Biochemist: The target is 8-oxo-dGTP diphosphatase from Mobiluncus, possibly just one domain of it: MVAAAILDDLDTPTRVLGAQRSYPEQWRGFFEFPGGKTEPGETPEQALRRELREELSLEVELGSRLPGIWPAHGGYDMYVYLARLGLDMVLAPGAAHLSLQWEDLAAPSSLRWLPADYPILTAIRDYFGIAGA

The starting design is an 80-residue minibinder: GPLSPAEYQRLRRYLEAFAEAAAREMSEAVAMELLGDVLDPYADDLSDDEADELIDMFESEYRRARRRYERRLARRRRRR

Predicted structure:
């Protein structure tokens, strides 16, 4: 599985975008990094662009893969790619999400993320040398 | 059904990482509530002993990570 850590800036980020899940009921209302499964013949980058277009109507500039491999439900390994919004993108949720909200990287988390995603938040802060508040 | 040894260790490693991250982000009470949400789908897959072991490990890892975080914050205050 692939997911995007969508930042306000790829070099000196201050915020990362959370997508608030609408399903399943157990995880409804929790925030995640948007993404999905790769399809046969897709590169990870192709899969992320397709998923972000389908779910959120977003175009992104992809950066480096965040070092690490994280567990995802269904026994999948998740790979996270740094990203930034394309020009003139409007943030709006699709059917899979209730809302989209920015999380400040320099402060303790204010959003209720999926438990699996808190280690990813830590990894993002560490990657950019951002000390937690 | 019961978790394989590999599945159990994968869950354990996940919970260790979550406990460490949670220590920076939330109180112990909130972290334990989320632990319950994580373990709930495994209710039929974990023995009572396995569930107790994971809960004890999580509490221990959270508290150890929380002490490290608090010492880091105290060190930052002394430098000011």
């Amino acid at each position: 599985m692939v997911a995007a850590a969508i930042l306000d800036d790829l070099d000196t980020p201050t915020r990362v975008l959370g997508a608030q899940r609408s399903y399943p009921e157990q995880w409804r209302g929790f925030f995640e990094f948007p993404g999905g499964k790769t399809e046969p013949g897709e590169t990870p980058e192709q899969a992320l662009r397709r998923e972000l277009r389908e779910e959120l109507s977003l175009e992104v500039e992809l950066g480096s893969r965040l070092p690490g491999i994280w567990p995802a439900h269904g026994g999948y390994d998740m790979y996270v790619y740094l990203a930034r919004l394309g020009l003139d993108m409007v943030l709006a949720p699709g059917a899979a999400h209730l809302s989209l909200q920015w999380e400040d990287l320099a402060a303790p988390s204010s959003l209720r993320w999926l438990p699996a995603d808190y280690p990813i938040l830590t990894a993002i802060r560490d990657y950019f040398g951002i000390a937690g508040a | 059904g019961p978790l394989s040894p590999a599945e159990y260790q994968r869950l354990r490693r996940y919970l260790e990482a979550f406990a460490e991250a949670a220590a920076r982000e939330m109180s112990e009470a909130v972290a334990m509530e989320l632990l319950g949400d994580v373990l709930d789908p495994y209710a039929d897959d974990l023995s009572d002993d396995e569930a107790d072991e994971l809960i004890d490990m999580f509490e221990s890892e959270y508290r150890r990570a929380r002490r490290r975080y608090e010492r880091r914050l105290a060190r930052r205050r002394r430098r000011r």

How does it sit?

Structural biologist: All structures and binding effects here are computational predictions, not experimental measurements. The binder's first helix lies across the target's helical patch of Pro115, Tyr118 and Pro119. Its second helix meets target Phe30 and Arg112, and its third reaches the target's terminal Ala133. Each step makes a change to the incumbent, the best design so far.

Biochemist: Is Met26Glu better, worse or a tie?

Structural biologist: Worse, by prediction. Met26, in the loop after the first helix, rests against target Tyr118. With glutamate, no reliable binding arrangement emerges, perhaps because a charge replaces greasy contact with the ring.

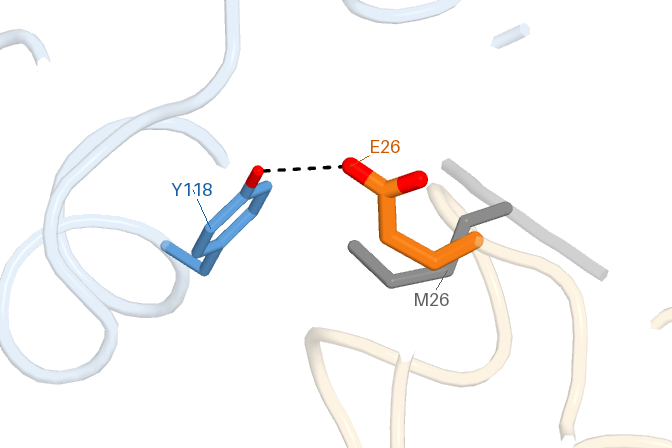
Met26Glu beside target Tyr118, with the old side chain gray, the new one orange and the target blue. Dashes in these pictures mark polar contacts in a single prediction; some don't hold up in repeat predictions, and the text doesn't count them.

Biochemist: What should Phe18Arg do to target engagement?

Structural biologist: Weaker engagement is expected. Phe18, on the first helix, lies against target Pro115 and Tyr118. Arginine leaves the binder's placement uncertain, and its charge probably suits those rings poorly.

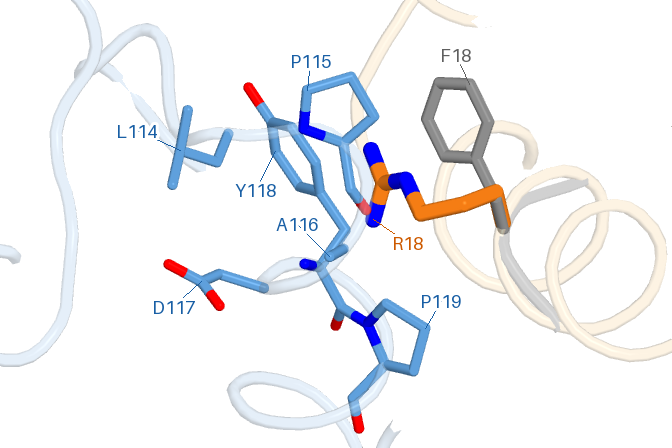
Phe18Arg laid onto the earlier pose, near target Pro115, Tyr118 and Pro119.

Biochemist: Does Leu34Thr bind less well than the incumbent?

Structural biologist: Yes, less well, as modelled. From the second helix, Leu34 touches target Phe30, Arg112 and Tyr118. The variant has no convincing fit; threonine may be too short and polar to span them.

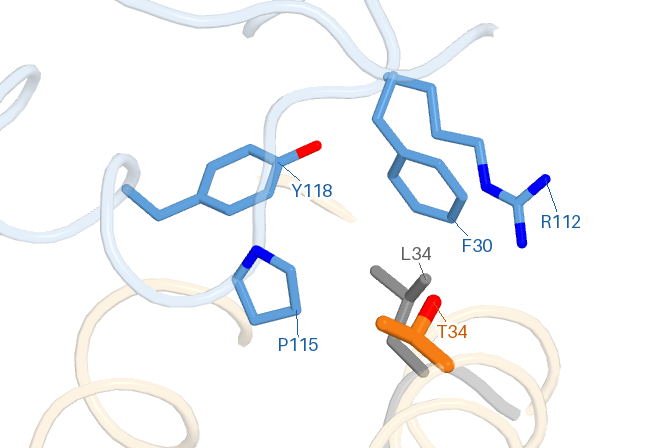
Leu34Thr among target Phe30, Arg112, Pro115 and Tyr118.

Biochemist: How would you rate Phe18Met?

Structural biologist: Predicted worse, with no dependable placement. Methionine is hydrophobic yet falls short as arginine does, suggesting that target Pro115 and Tyr118 favor a flat aromatic partner.

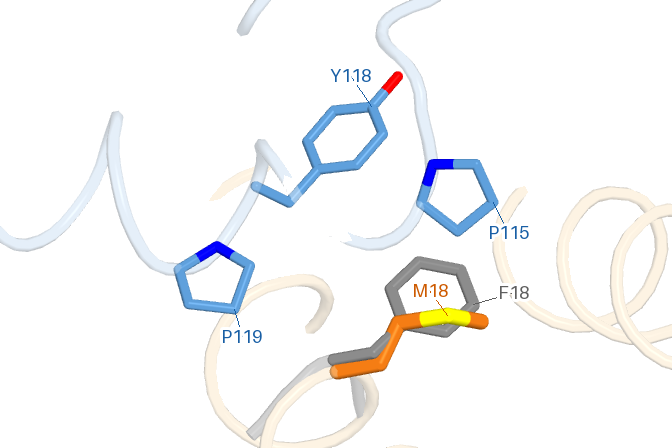
Phe18Met near target Pro115, Tyr118 and Pro119.

Biochemist: What consequence do you predict for Leu73Ala?

Structural biologist: About the same predicted engagement. Leu73, on the third helix, only grazes target Ala133, and alanine makes no lasting contact, so there seems little to lose. The starting design stays.

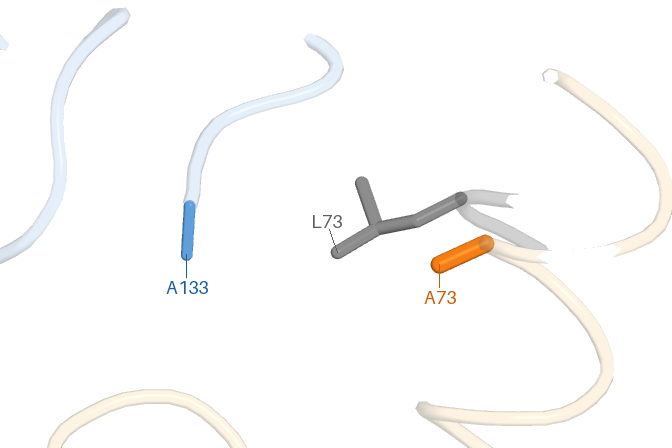
Leu73Ala with target Ala133.

Biochemist: Does Glu25Gly weaken binding?

Structural biologist: Yes, in the prediction. Glu25, ending the first helix, hydrogen-bonds to the target's Ser109 backbone, leans on Tyr118 and forms a salt bridge with Arg125. The variant's placement is doubtful. Glycine has no side chain for these jobs and may also loosen the helix.

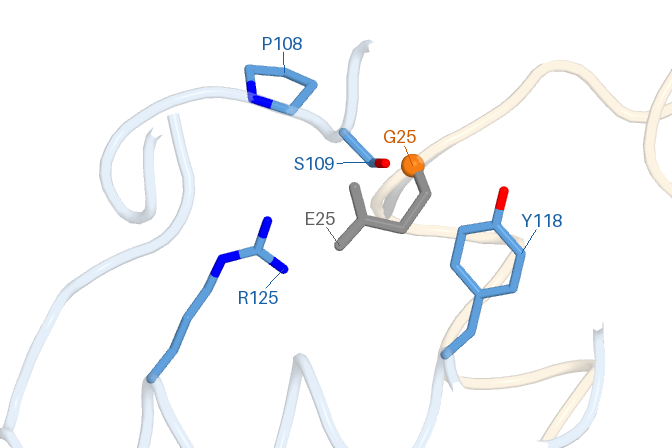
Glu25Gly laid onto the earlier pose, near target Ser109, Tyr118 and Arg125.

Biochemist: Better, worse or a tie for Asp37Asn?

Structural biologist: Better, as computed, and it becomes the incumbent. This second-helix position trades a salt bridge with target Arg112 for contact with target Trp27, while binder Tyr14 loses touch with target Pro115. A neutral side chain may sit more comfortably beside the tryptophan.

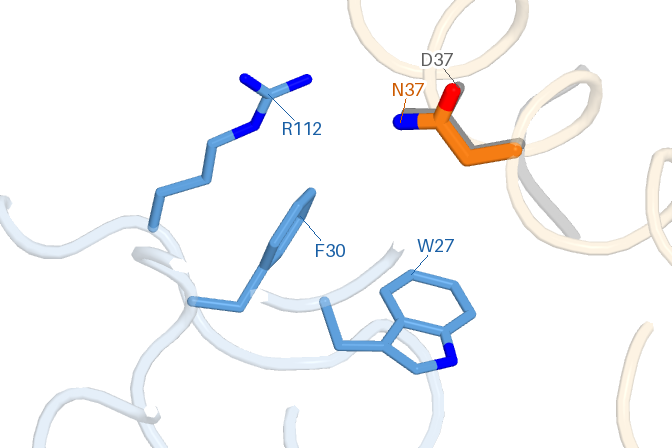
Asp37Asn near target Trp27, Phe30 and Arg112.

Biochemist: How should Tyr69Met affect engagement?

Structural biologist: It is expected to weaken it. Tyr69, on the third helix, touches target Ala133 and hydrogen-bonds to its backbone. Methionine holds no steady contact, possibly for want of the ring and hydroxyl.

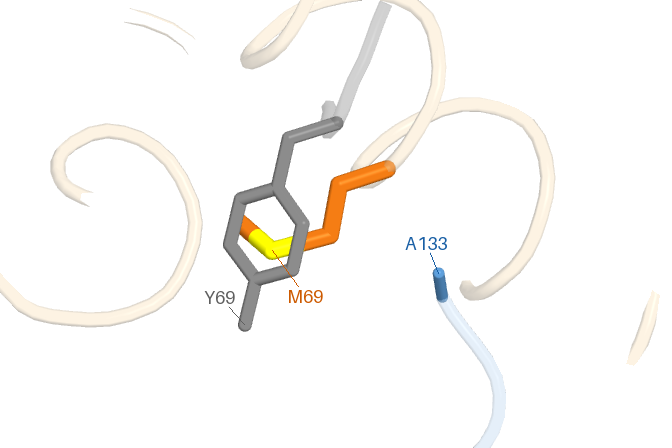
Tyr69Met with target Ala133.

Biochemist: Does Glu25Tyr bind less well than the incumbent?

Structural biologist: Yes, far less well, by prediction. The incumbent's glutamate bonds to target Ser109 through both backbone and side chain, besides meeting Tyr118 and Arg125. Tyrosine, like glycine, gives no trustworthy arrangement, which points to a need for the carboxylate.

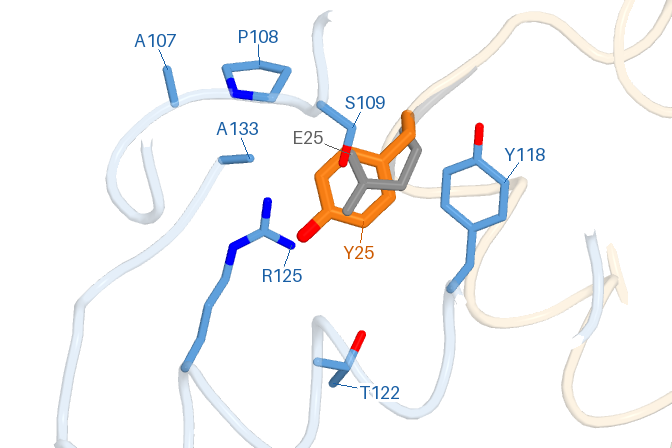
Glu25Tyr laid onto the earlier pose, near target Ser109, Tyr118, Thr122 and Arg125.

Biochemist: What is the verdict on Asn37Met?

Structural biologist: Predicted better, so it is carried forward. Asparagine touches only target Trp27, whereas methionine nestles against Gln26, Trp27 and Phe30, and its backbone hydrogen-bonds to Gln26. A long, flexible, nonpolar side chain seems to fill this aromatic corner more fully.

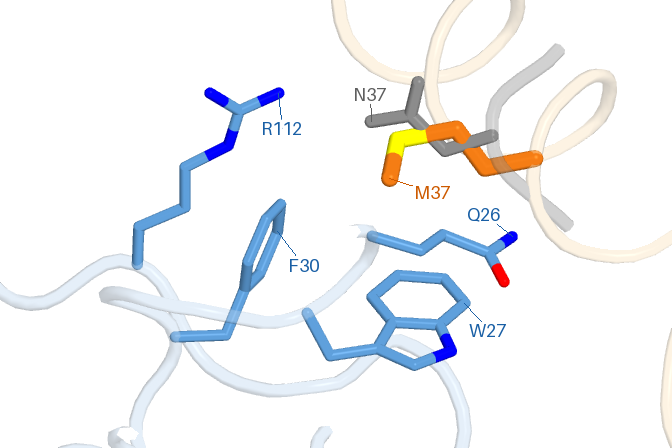
Asn37Met near target Gln26, Trp27, Phe30 and Arg112.

Biochemist: What do you expect from Arg10Leu?

Structural biologist: Weaker computed engagement. On the first helix, Arg10 lies against target Pro71 and Gly75, hydrogen-bonds to the Tyr76 backbone and makes a salt bridge with Asp77. Leucine keeps only the Gly75 contact, and its inability to form those polar links probably matters.

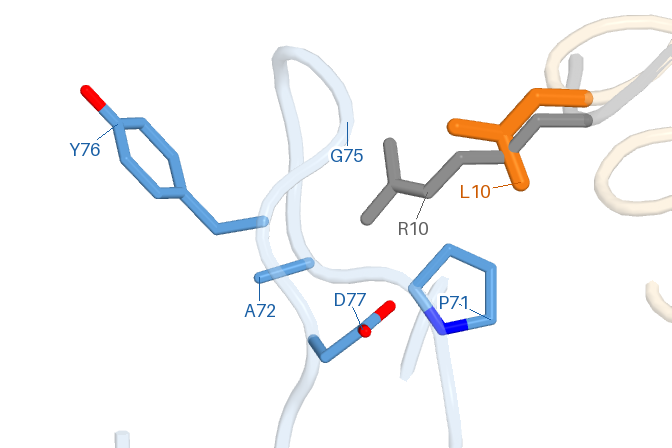
Arg10Leu near target Pro71, Gly75, Tyr76 and Asp77.

Biochemist: Is Met26Ala a weaker binder than the incumbent?

Structural biologist: Yes, far weaker, as modelled. Alanine loses the contact with target Tyr118. Nearby, binder Glu25 trades its hydrogen bond to the side chain of target Ser109 for simple contact, and binder Arg24 gains a salt bridge with target Asp126. Together with Met26Glu, this suggests the position needs both reach and hydrophobicity.

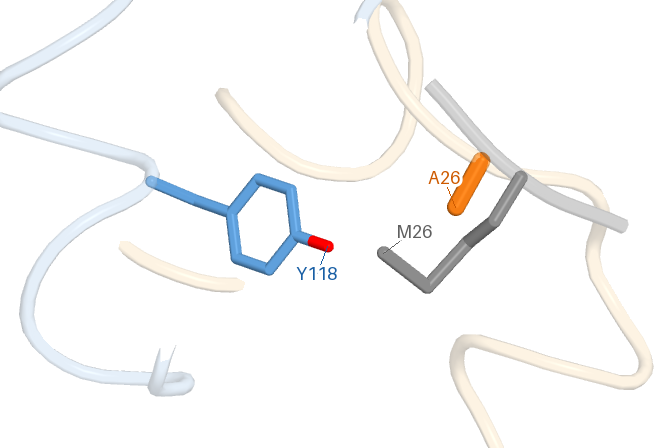
Met26Ala with target Tyr118.

Biochemist: Is Ala21Asp better, worse or level?

Structural biologist: Far worse, in the prediction. Ala21, on the first helix, tucks against target Tyr118 and Pro119. With aspartate the binder finds no convincing seat, plausibly because a larger, charged group is forced into a snug nonpolar spot.

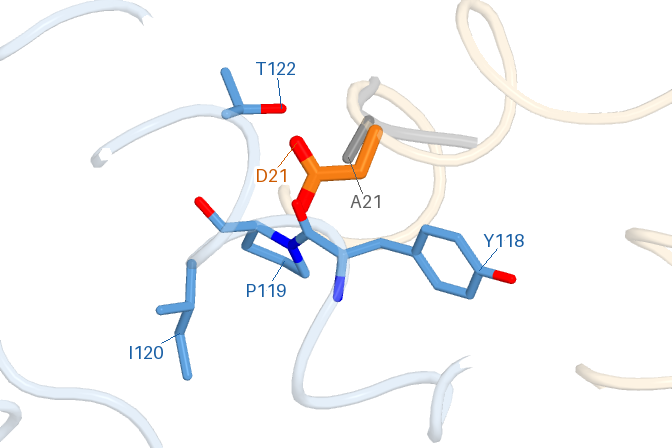
Ala21Asp laid onto the earlier pose, near target Tyr118, Pro119 and Thr122.

Biochemist: What is the consequence of Arg10His for engagement?

Structural biologist: Much stronger engagement is predicted, making this the incumbent. Histidine keeps the contacts with target Pro71, Gly75 and the Tyr76 backbone, and replaces the Asp77 salt bridge with a hydrogen bond. Binder Tyr14 also gains contact with target Ala72 and His73. The compact ring may let the helix settle closer while supplying the polar links that leucine cannot.

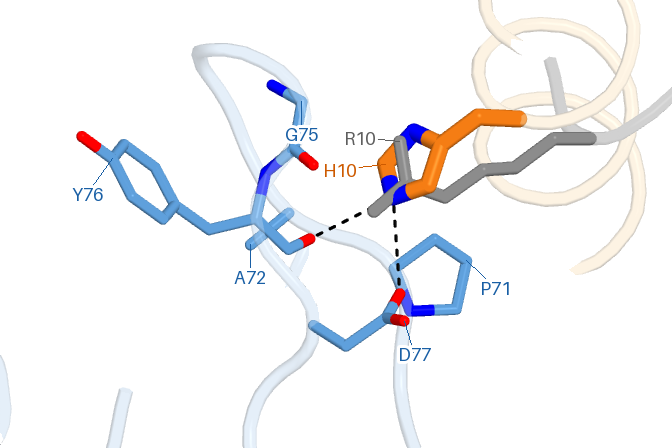
Arg10His near target Pro71, Ala72, Gly75, Tyr76 and Asp77.

Biochemist: Does Pro41Glu bind less well?

Structural biologist: No, about as well, as computed, so proline stays. In the loop after the second helix, Pro41 just brushes target Gln26. Glutamate hydrogen-bonds to Gln26 and Trp27 and rests on the latter, while binder Tyr42 and Tyr69 gain hydrogen bonds to the backbones of target Gly74 and Ala133, respectively. However, binder Met37 loses its hold on Gln26, which may offset the gains.

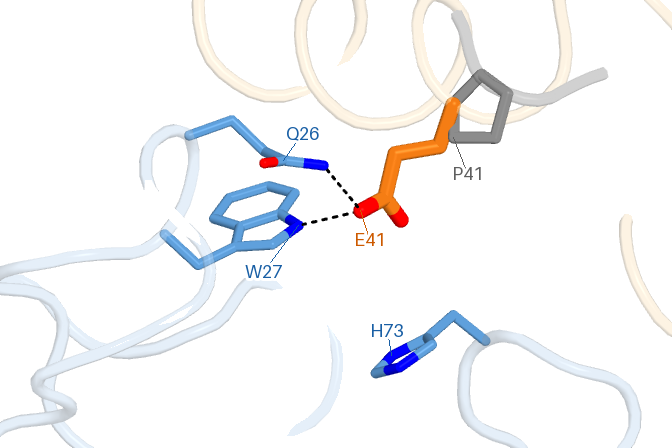
Pro41Glu near target Gln26, Trp27 and His73.

Biochemist: Better, worse or a tie for Tyr42His?

Structural biologist: A predicted tie, leaving the incumbent in place. This loop tyrosine skims target Gly74 and Gly75, and histidine has no persistent contact. Binder Arg13 gains contact with target Pro71 and a salt bridge with Asp77; the contacts don't explain why that brings no benefit.

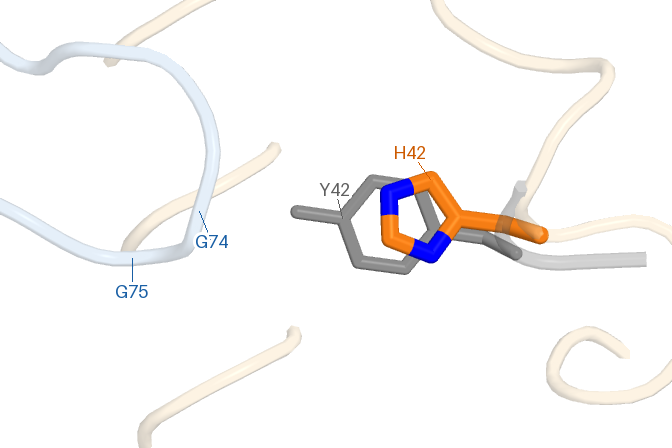
Tyr42His with target Gly74 and Gly75.

Biochemist: Which design is best overall?

Structural biologist: The one carrying Arg10His and Asp37Met, the latter reached through asparagine. It is predicted to be far better than the start, with a confidently modelled interface: GPLSPAEYQHLRRYLEAFAEAAAREMSEAVAMELLGMVLDPYADDLSDDEADELIDMFESEYRRARRRYERRLARRRRRR

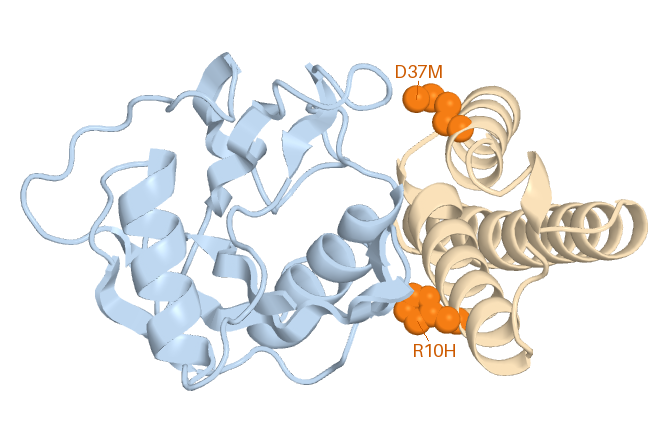
The final complex, with the target pale blue, the binder pale orange and the changed side chains, His10 and Met37, as orange spheres.

Biochemist: So what does this target want from a binder?

Structural biologist: The predictions favor nonpolar cover over target Pro115, Tyr118, Pro119 and neighboring Phe30. On the binder, that means an aromatic ring at 18, a small side chain at 21, a long hydrophobic one at 26 and leucine at 34. Beside target Trp27, they favor an uncharged residue at 37, with methionine the best tried.

At the edges they favor specific polar partners: binder Glu25 for target Ser109 and Arg125, and binder His10 for target Tyr76 and Asp77, with binder Tyr14 lying alongside. Tyrosine is preferred to methionine at 69, though its contact comes and goes. Positions 41, 42 and 73 tolerate the changes tried.

They argue against putting charge into the nonpolar center, shortening the side chains at 26 or 34, or removing the hydrogen-bonding group at 10 or the carboxylate at 25.